Target, the ATP synthase F1 delta/epsilon subunit N-terminal domain-containing protein from Bacteroidales: MGTKNIILNLSSPEKALSGVEVQRVTLPGENGRFTVLYGHAPIISTLAEGDILYTAADGKETVQHIKSGFVEVRDNIVSVSAEMQ

Starting antibody Fv, numbered sequentially along each chain: VH: EVQLQESGPSLVKPSQTLSLTCSVTGDSDGSVLWSWIRKFPGNKLEYMGYIVYSGSTYYHPSLKSRISITRDTSKNQYYLQLNSVTTEDTATYYCARGFASYWGQGTSVTVSS VL: DIVLTQSPATLSVTPGDSVSLSCRASQSVSNALHWYQQKSHESPRLLIKYASTLESGIPSRFSGSGSGTDFTLSINSVETEDFGMYFCQQLATDPITFGGGTKLEIK

Structure prediction before any mutation:
Amino acid sequence: MGTKNIILNLSSPEKALSGVEVQRVTLPGENGRFTVLYGHAPIISTLAEGDILYTAADGKETVQHIKSGFVEVRDNIVSVSAEMQ
Amino acid sequence: EVQLQESGPSLVKPSQTLSLTCSVTGDSDGSVLWSWIRKFPGNKLEYMGYIVYSGSTYYHPSLKSRISITRDTSKNQYYLQLNSVTTEDTATYYCARGFASYWGQGTSVTVSS
Amino acid sequence: DIVLTQSPATLSVTPGDSVSLSCRASQSVSNALHWYQQKSHESPRLLIKYASTLESGIPSRFSGSGSGTDFTLSINSVETEDFGMYFCQQLATDPITFGGGTKLEIK
Repeated sequence: MGTKNIILNLSSPEKALSGVEVQRVTLPGENGRFTVLYGHAPIISTLAEGDILYTAADGKETVQHIKSGFVEVRDNIVSVSAEMQ
Repeated sequence: EVQLQESGPSLVKPSQTLSLTCSVTGDSDGSVLWSWIRKFPGNKLEYMGYIVYSGSTYYHPSLKSRISITRDTSKNQYYLQLNSVTTEDTATYYCARGFASYWGQGTSVTVSS
Repeated sequence: DIVLTQSPATLSVTPGDSVSLSCRASQSVSNALHWYQQKSHESPRLLIKYASTLESGIPSRFSGSGSGTDFTLSINSVETEDFGMYFCQQLATDPITFGGGTKLEIK
């Protein structure tokens, strides 16, 4: 299988990302950071204060700081609901 | 064009602190994180850790007690400190953009009495 | 830690040969695997990102394939400047790890 990407959705009062195609997302889980790639098993987790790091389809890394949040991973879709302030 | 240049001492005595600087030019809009990686004699590579532009860090668990990565964004410089070095820390040290899309020139460090 | 095993350790070839270098992971890394080249007295250079994406500026004779645990770097018609060390890297699971390398040398 060549390039396989996941979809990142980020929702917060300040901004939203919808349908962003990414190769890799690292999330600040309450029990430590973890990385989501194509084929990740379903998970729902709370997120601590920290950085969401994601790699776009073209390879560019992007960071988004959050104060807290939740993530659902399902069917190669990563849906984050976060508070940035 | 991004350029990375490592600098620091080439010889450090056991038990001392290794301090290295990575100077970055040409990446004005650029990377959100910078890595430190070392190559031991015998071609073994070890990913040491990274710093994001916000100041958050990640360290390899085996180094966590002795490593510090910091930065000075006004100078576009990134720093590695490794405390309590032994001869096993002898390596070529690289800074790198991201995880690593571009590597510095590397600096050879020998730990010896 | 995820162990990346590269084989063969040394590969001796004549310029013009086509070759394949193997990288096998101790557990799935999905497609989060990069390939690097390091020539003598030079820094590593990124060749392939995310298993199969060719880095900008890298000759098209390089290609990558694989997913999960079994990955291949292919060089179609090796040129004299291609001799050196080749490393794979996984960035799926912390800590990020590298393979032990394959030396590509002239026969």

The site was mostly β-strand. The heavy chain met target D51, L53, E61 and V63, the light chain met Q23, T55 and the loop residues L37 and Y38, and both reached R24 and R33. All structures and binding outcomes here were computed, not measured. Each step was built on and compared with the template, the best design up to that point.

## Step 1

Heavy-chain S31N/V52T replaced a serine with no steady target contact and a valine that grazed target D51 and L53. The predicted takeaway was improved binding, and the pair entered the template. N31 formed a backbone-to-backbone hydrogen bond with target V63, while T52 rested against V63 and hydrogen-bonded to D51. Threonine keeps valine's shape but adds a hydroxyl, which plausibly suited the carboxylate, although neither substitution was tested alone.

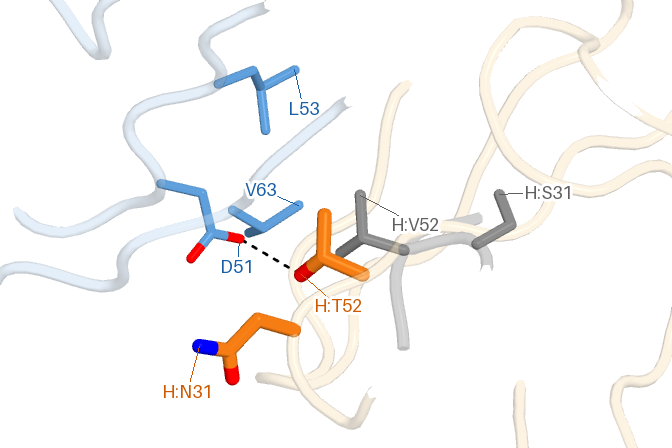
Heavy-chain S31N/V52T near target D51, L53 and V63, with old side chains gray, new ones orange and target residues blue. Throughout, dashed lines are the polar contacts of just the one model drawn; the discussion ignores those that don't recur across predictions.

## Step 2

In heavy-chain L33V/S54T/S56T/G98A, the leucine had lain against target L53 and V63, both serines had hydrogen-bonded to D51 (S54 also to H65), and the glycine had skimmed E61. The predicted verdict was a severely impaired binder, and the template stayed. No reliable complex emerged, so crowding around D51 by the added methyl groups was only one possibility.

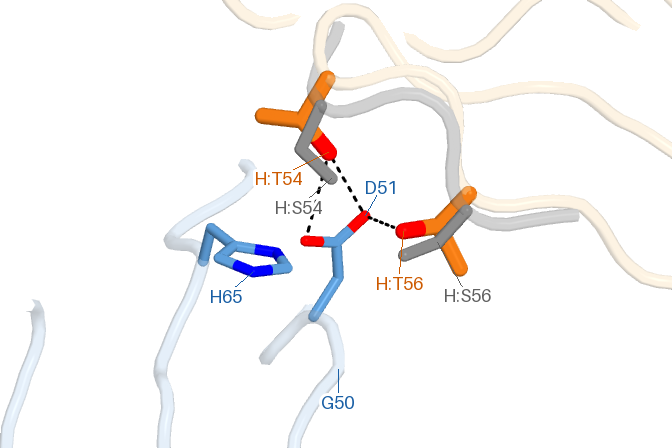
Heavy-chain S54T/S56T with target G50, D51 and H65.

## Step 3

Heavy-chain N31M/S54Q altered the backbone partner of target V63 and a hydrogen-bond partner of D51 and H65. On this prediction, binding would be weaker, and the pair was dropped. M31 only brushed the target, Q54 leaned on H65 without hydrogen bonding, and heavy-chain T52 lost its bond to D51. The thinner polar network probably explained the decline.

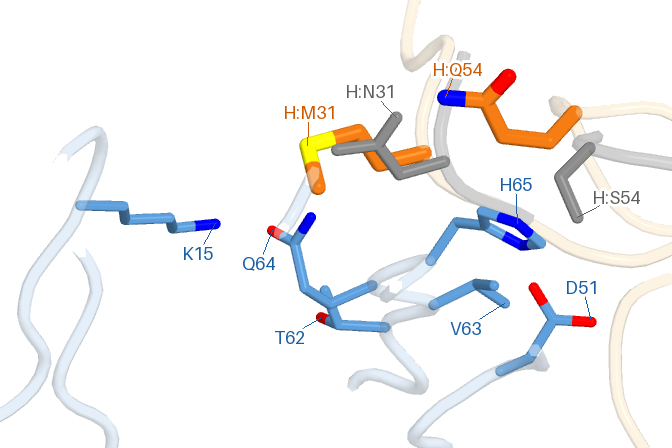
Heavy-chain N31M/S54Q with target K15, D51, T62, V63, Q64 and H65.

## Step 4

Heavy-chain N31R/F99W came with light-chain Y50L/D94G. N31 had bonded to target V63, F99 had contacted R24, L53 and E61, Y50 had covered Q23, R24 and T55, and D94 had formed a salt bridge with R33. The variant was modelled as a far worse binder than the template and discarded. It could not be placed with confidence, leaving the cause unresolved among four altered contacts.

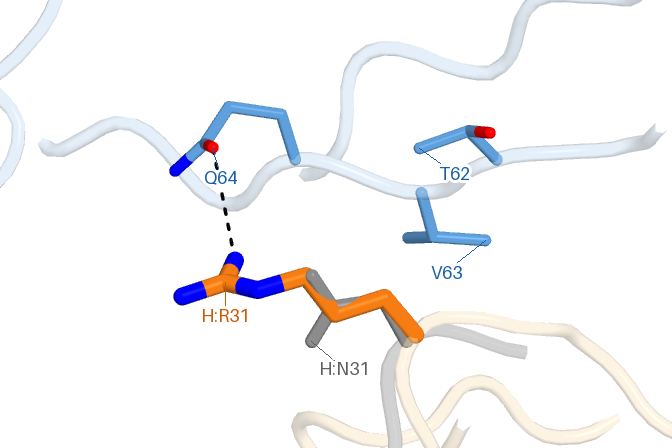
Heavy-chain N31R with target T62, V63 and Q64.

## Step 5

Heavy-chain N31H/T52Y changed the hydrogen-bond partners of target V63 and D51. Light-chain V29I/A92S changed residues that grazed L37 and, for A92, T35. In the computed evaluation, the set hurt binding badly and was rejected. There was no trustworthy structure to inspect, though tyrosine may have been too large for the space beside D51.

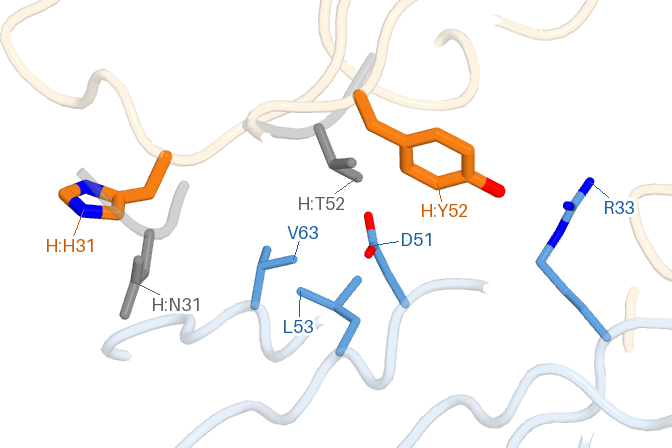
Heavy-chain N31H/T52Y with target R33, D51, L53 and V63.

## Step 6

Heavy-chain S101Y replaced a CDR-H3 serine that had no lasting target contact. The takeaway was that predicted binding held about steady, so the template kept serine. Y101 and heavy-chain F99 both settled against target E61, but this extra contact apparently added little.

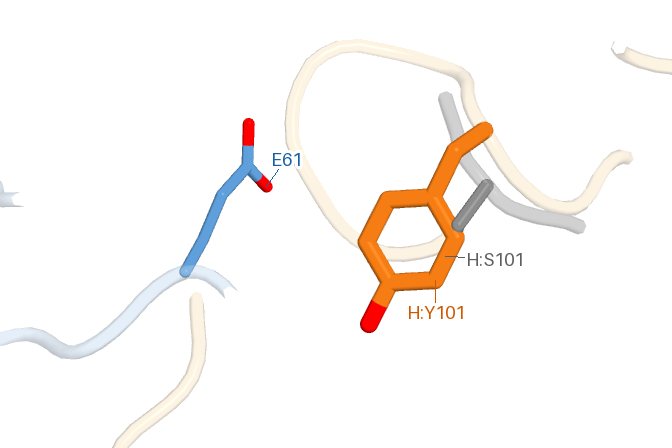
Heavy-chain S101Y with target E61.

## Step 7

Light-chain P95N replaced a CDR-L3 proline that made no steady contact with the target. The computed verdict was a greatly improved binder, which became the template. N95 did not engage the target either. However, the light-chain T93 backbone gained a hydrogen bond to target R24 and heavy-chain F99 reached E61, while heavy-chain Y58 left R33. Removing proline's backbone constraint may have let the loop seat better.

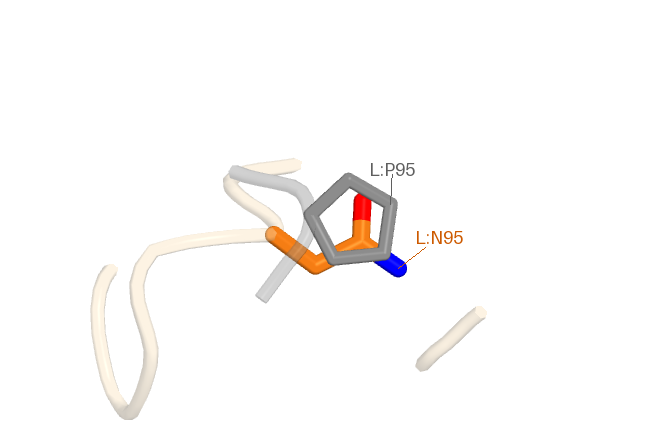
Light-chain P95N, with no target residue near enough to be drawn.

## Step 8

Heavy-chain L33V shortened a leucine resting on target L53, and light-chain D94N neutralized an aspartate that now bridged both R24 and R33. The prediction was much weaker binding, and neither was kept. The complex could not be modelled dependably. Lost charge pairing was a plausible cause, but the shorter hydrophobic side chain could also have contributed.

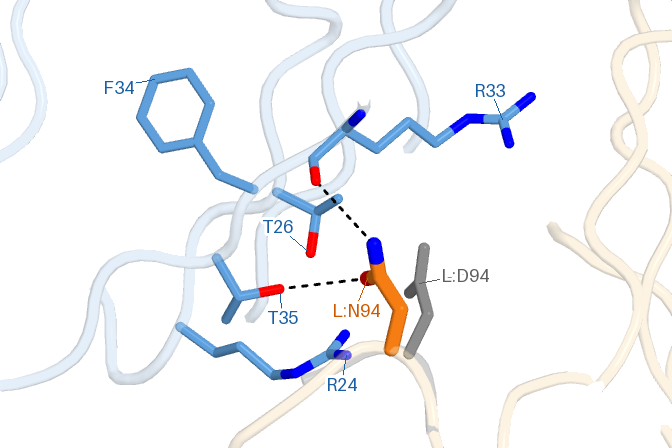
Light-chain D94N with target R24, T26, R33, F34 and T35.

## Step 9

Heavy-chain S54D/F99V came with light-chain S30T/K49R. S54 had hydrogen-bonded to target D51, and F99 had lain against R24, L53 and E61. S30 had engaged L37 and the Y38 backbone, and framework K49 had met D58 and G59. The variant was predicted to bind far worse than the template, which stood. D54 bonded to H65 but put a negative charge beside D51, V99 held only a backbone bond to E61, and T30 scarcely reached its partners. Repulsion and lost packing likely outweighed R49's added bond to Q23.

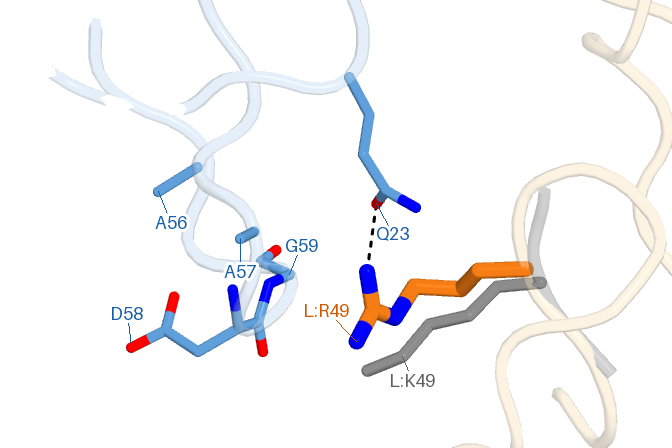
Light-chain K49R with target Q23, A56, A57, D58 and G59.

## Step 10

Light-chain S30Y/A92L enlarged the serine at target L37 and Y38 and an alanine that skimmed T35 and L37. When evaluated, the pair hurt predicted binding greatly and was set aside. Y30 still touched L37 but lost the Y38 bond. The L92 backbone bonded to T35, while light-chain T93 let go of R24. The added bulk may have displaced CDR-L3.

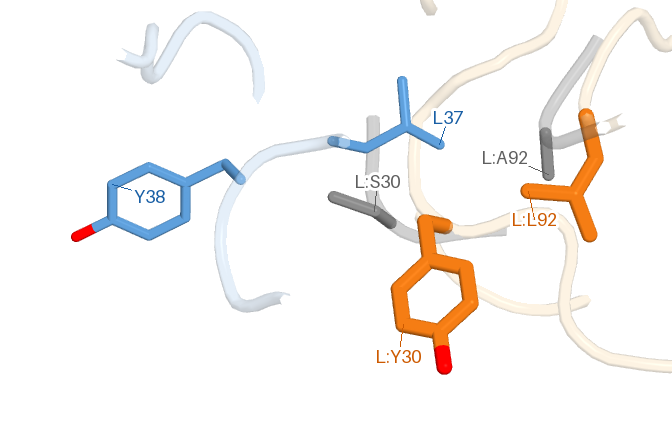
Light-chain S30Y/A92L with target L37 and Y38.

## Step 11

Heavy-chain D29E/Y53S/S101Y came with light-chain T93N. D29 had formed a salt bridge with target K60, Y53 and S101 had no steady contacts, and the T93 backbone had bonded to R24. The modelled takeaway was better binding, and all four joined the template. E29 and N93 preserved the old interactions, S53 grazed V63, and Y101 lay against K60. That packing may have helped, but S101Y alone had been neutral on an earlier template, so no single substitution could be credited.

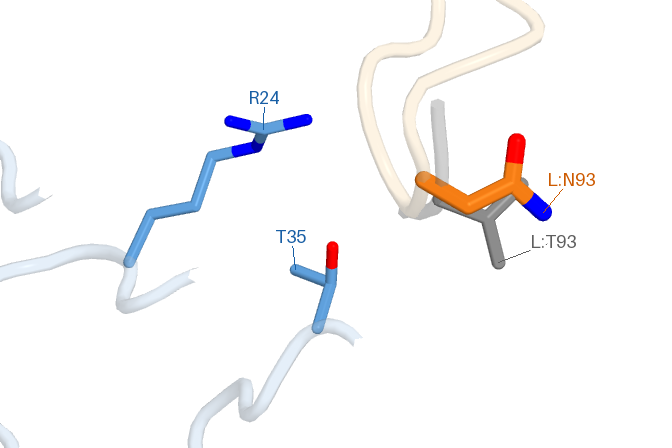
Light-chain T93N with target R24 and T35.

## Step 12

Heavy-chain G98A and light-chain D94L replaced the glycine near target E61 and the aspartate paired with R33. The predicted verdict was a heavily impaired binder, and the template was unchanged. A98 still only skimmed E61. L94 pressed against T26 and R33 without a salt bridge, and light-chain N93 lost its R24 bond. Nonpolar contact seemed a poor replacement for charge pairing, although G98A may have shared the blame.

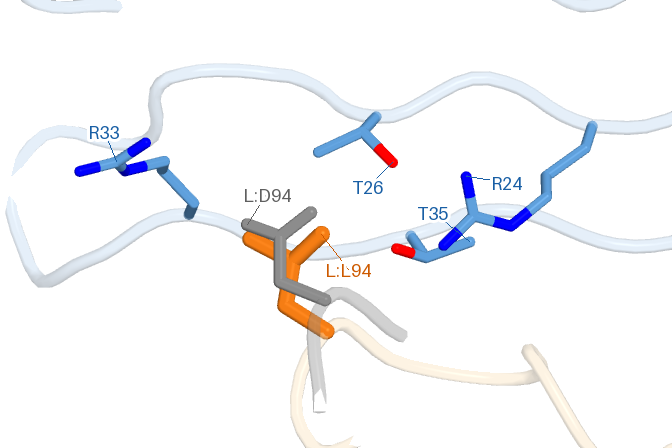
Light-chain D94L with target R24, T26, R33 and T35.

## Step 13

Heavy-chain Y101V and light-chain Y50S removed the rings lying against target K60 and against Q23, R24 and T55, respectively. On this prediction, binding would be far weaker, so both tyrosines stayed. V101 merely brushed E61, while S50 touched T3 and bonded to Q23. The backbone bonds from heavy-chain N31 and light-chain N93 also disappeared. The smaller side chains probably could not cover the same surface.

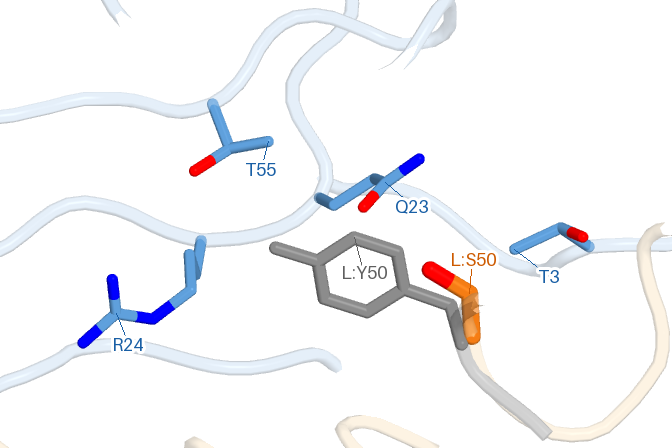
Light-chain Y50S with target T3, Q23, R24 and T55.

## Step 14

Light-chain D94S changed only the salt-bridge partner of target R33. The variant was a worse predicted binder than the template and was not adopted. S94 made just glancing contacts, and heavy-chain Y50 lost its hydrogen bond to R33, though the heavy-chain T57 backbone gained one. This isolated substitution suggested that the aspartate's charge mattered.

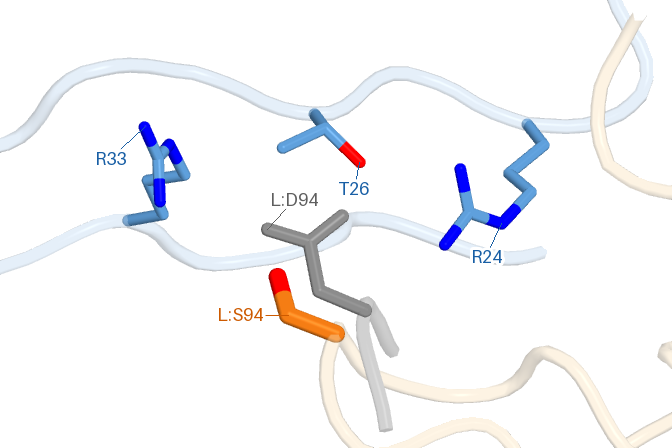
Light-chain D94S with target R24, T26 and R33.

## Step 15

Heavy-chain N31T and light-chain D94E changed the partners of target V63 and R33. In the computed evaluation, they hurt binding and were left out. T31 lost steady contact, although heavy-chain V32 moved against E61, T62 and V63. E94 touched R33 and bonded to T35 but formed no salt bridge, suggesting that reach mattered as well as charge.

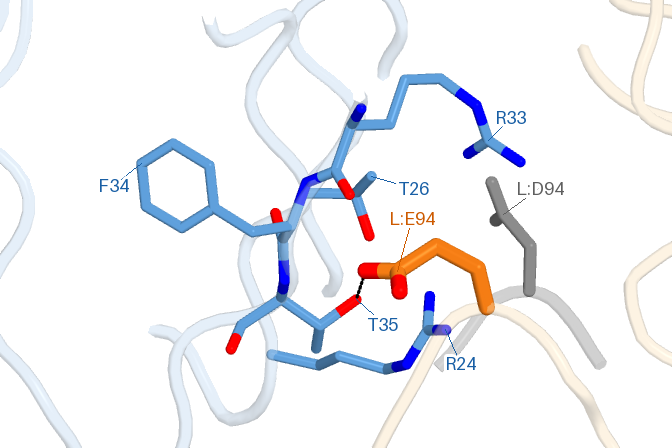
Light-chain D94E with target R24, T26, R33, F34 and T35.

## The final design

The best design came from step 11 and carried heavy-chain D29E/S31N/V52T/Y53S/S101Y and light-chain T93N/P95N. It was predicted to bind far better than the start, with a confidently modelled interface.

Final sequence: VH: EVQLQESGPSLVKPSQTLSLTCSVTGDSEGNVLWSWIRKFPGNKLEYMGYITSSGSTYYHPSLKSRISITRDTSKNQYYLQLNSVTTEDTATYYCARGFAYYWGQGTSVTVSS VL: DIVLTQSPATLSVTPGDSVSLSCRASQSVSNALHWYQQKSHESPRLLIKYASTLESGIPSRFSGSGSGTDFTLSINSVETEDFGMYFCQQLANDNITFGGGTKLEIK

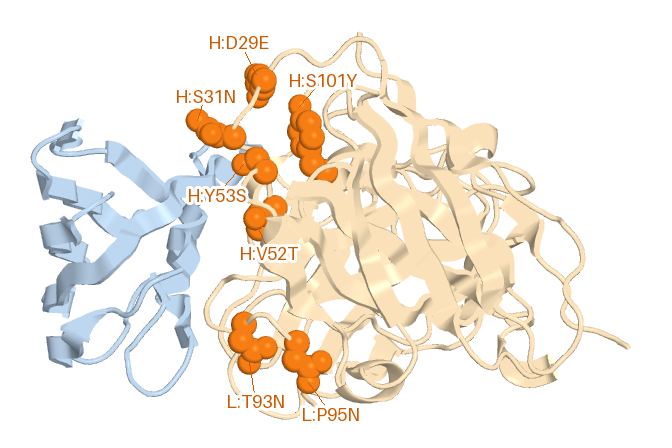
The whole final complex, with the target pale blue, the binder pale orange and side chains that differ from the start as orange spheres.

## What the predictions favored

On the heavy chain, the predictions favored small hydroxyl side chains around target D51 (T52, S54, S56), an acid at position 29 for K60, and L33 against L53. They also favored N31, although its bond to V63 used the backbone and so did not directly explain the preference. Aromatic rings suited the long target side chains: heavy-chain F99 against R24 and E61, and light-chain Y50 across Q23, R24 and T55.

On the light chain, they favored aspartate at 94 for target R33, small residues at 30 and 92 near L37, and backbone bonds from 91 and 93 to R24. Asparagine in place of proline at 95 gave the clearest gain without a steady contact of its own.

The changes to avoid, mostly inferred from combined substitutions, were bulk or negative charge beside target D51, bulk near L37, loss of those aromatic rings, and replacement of heavy-chain N31 or light-chain D94, even by glutamate in the latter case.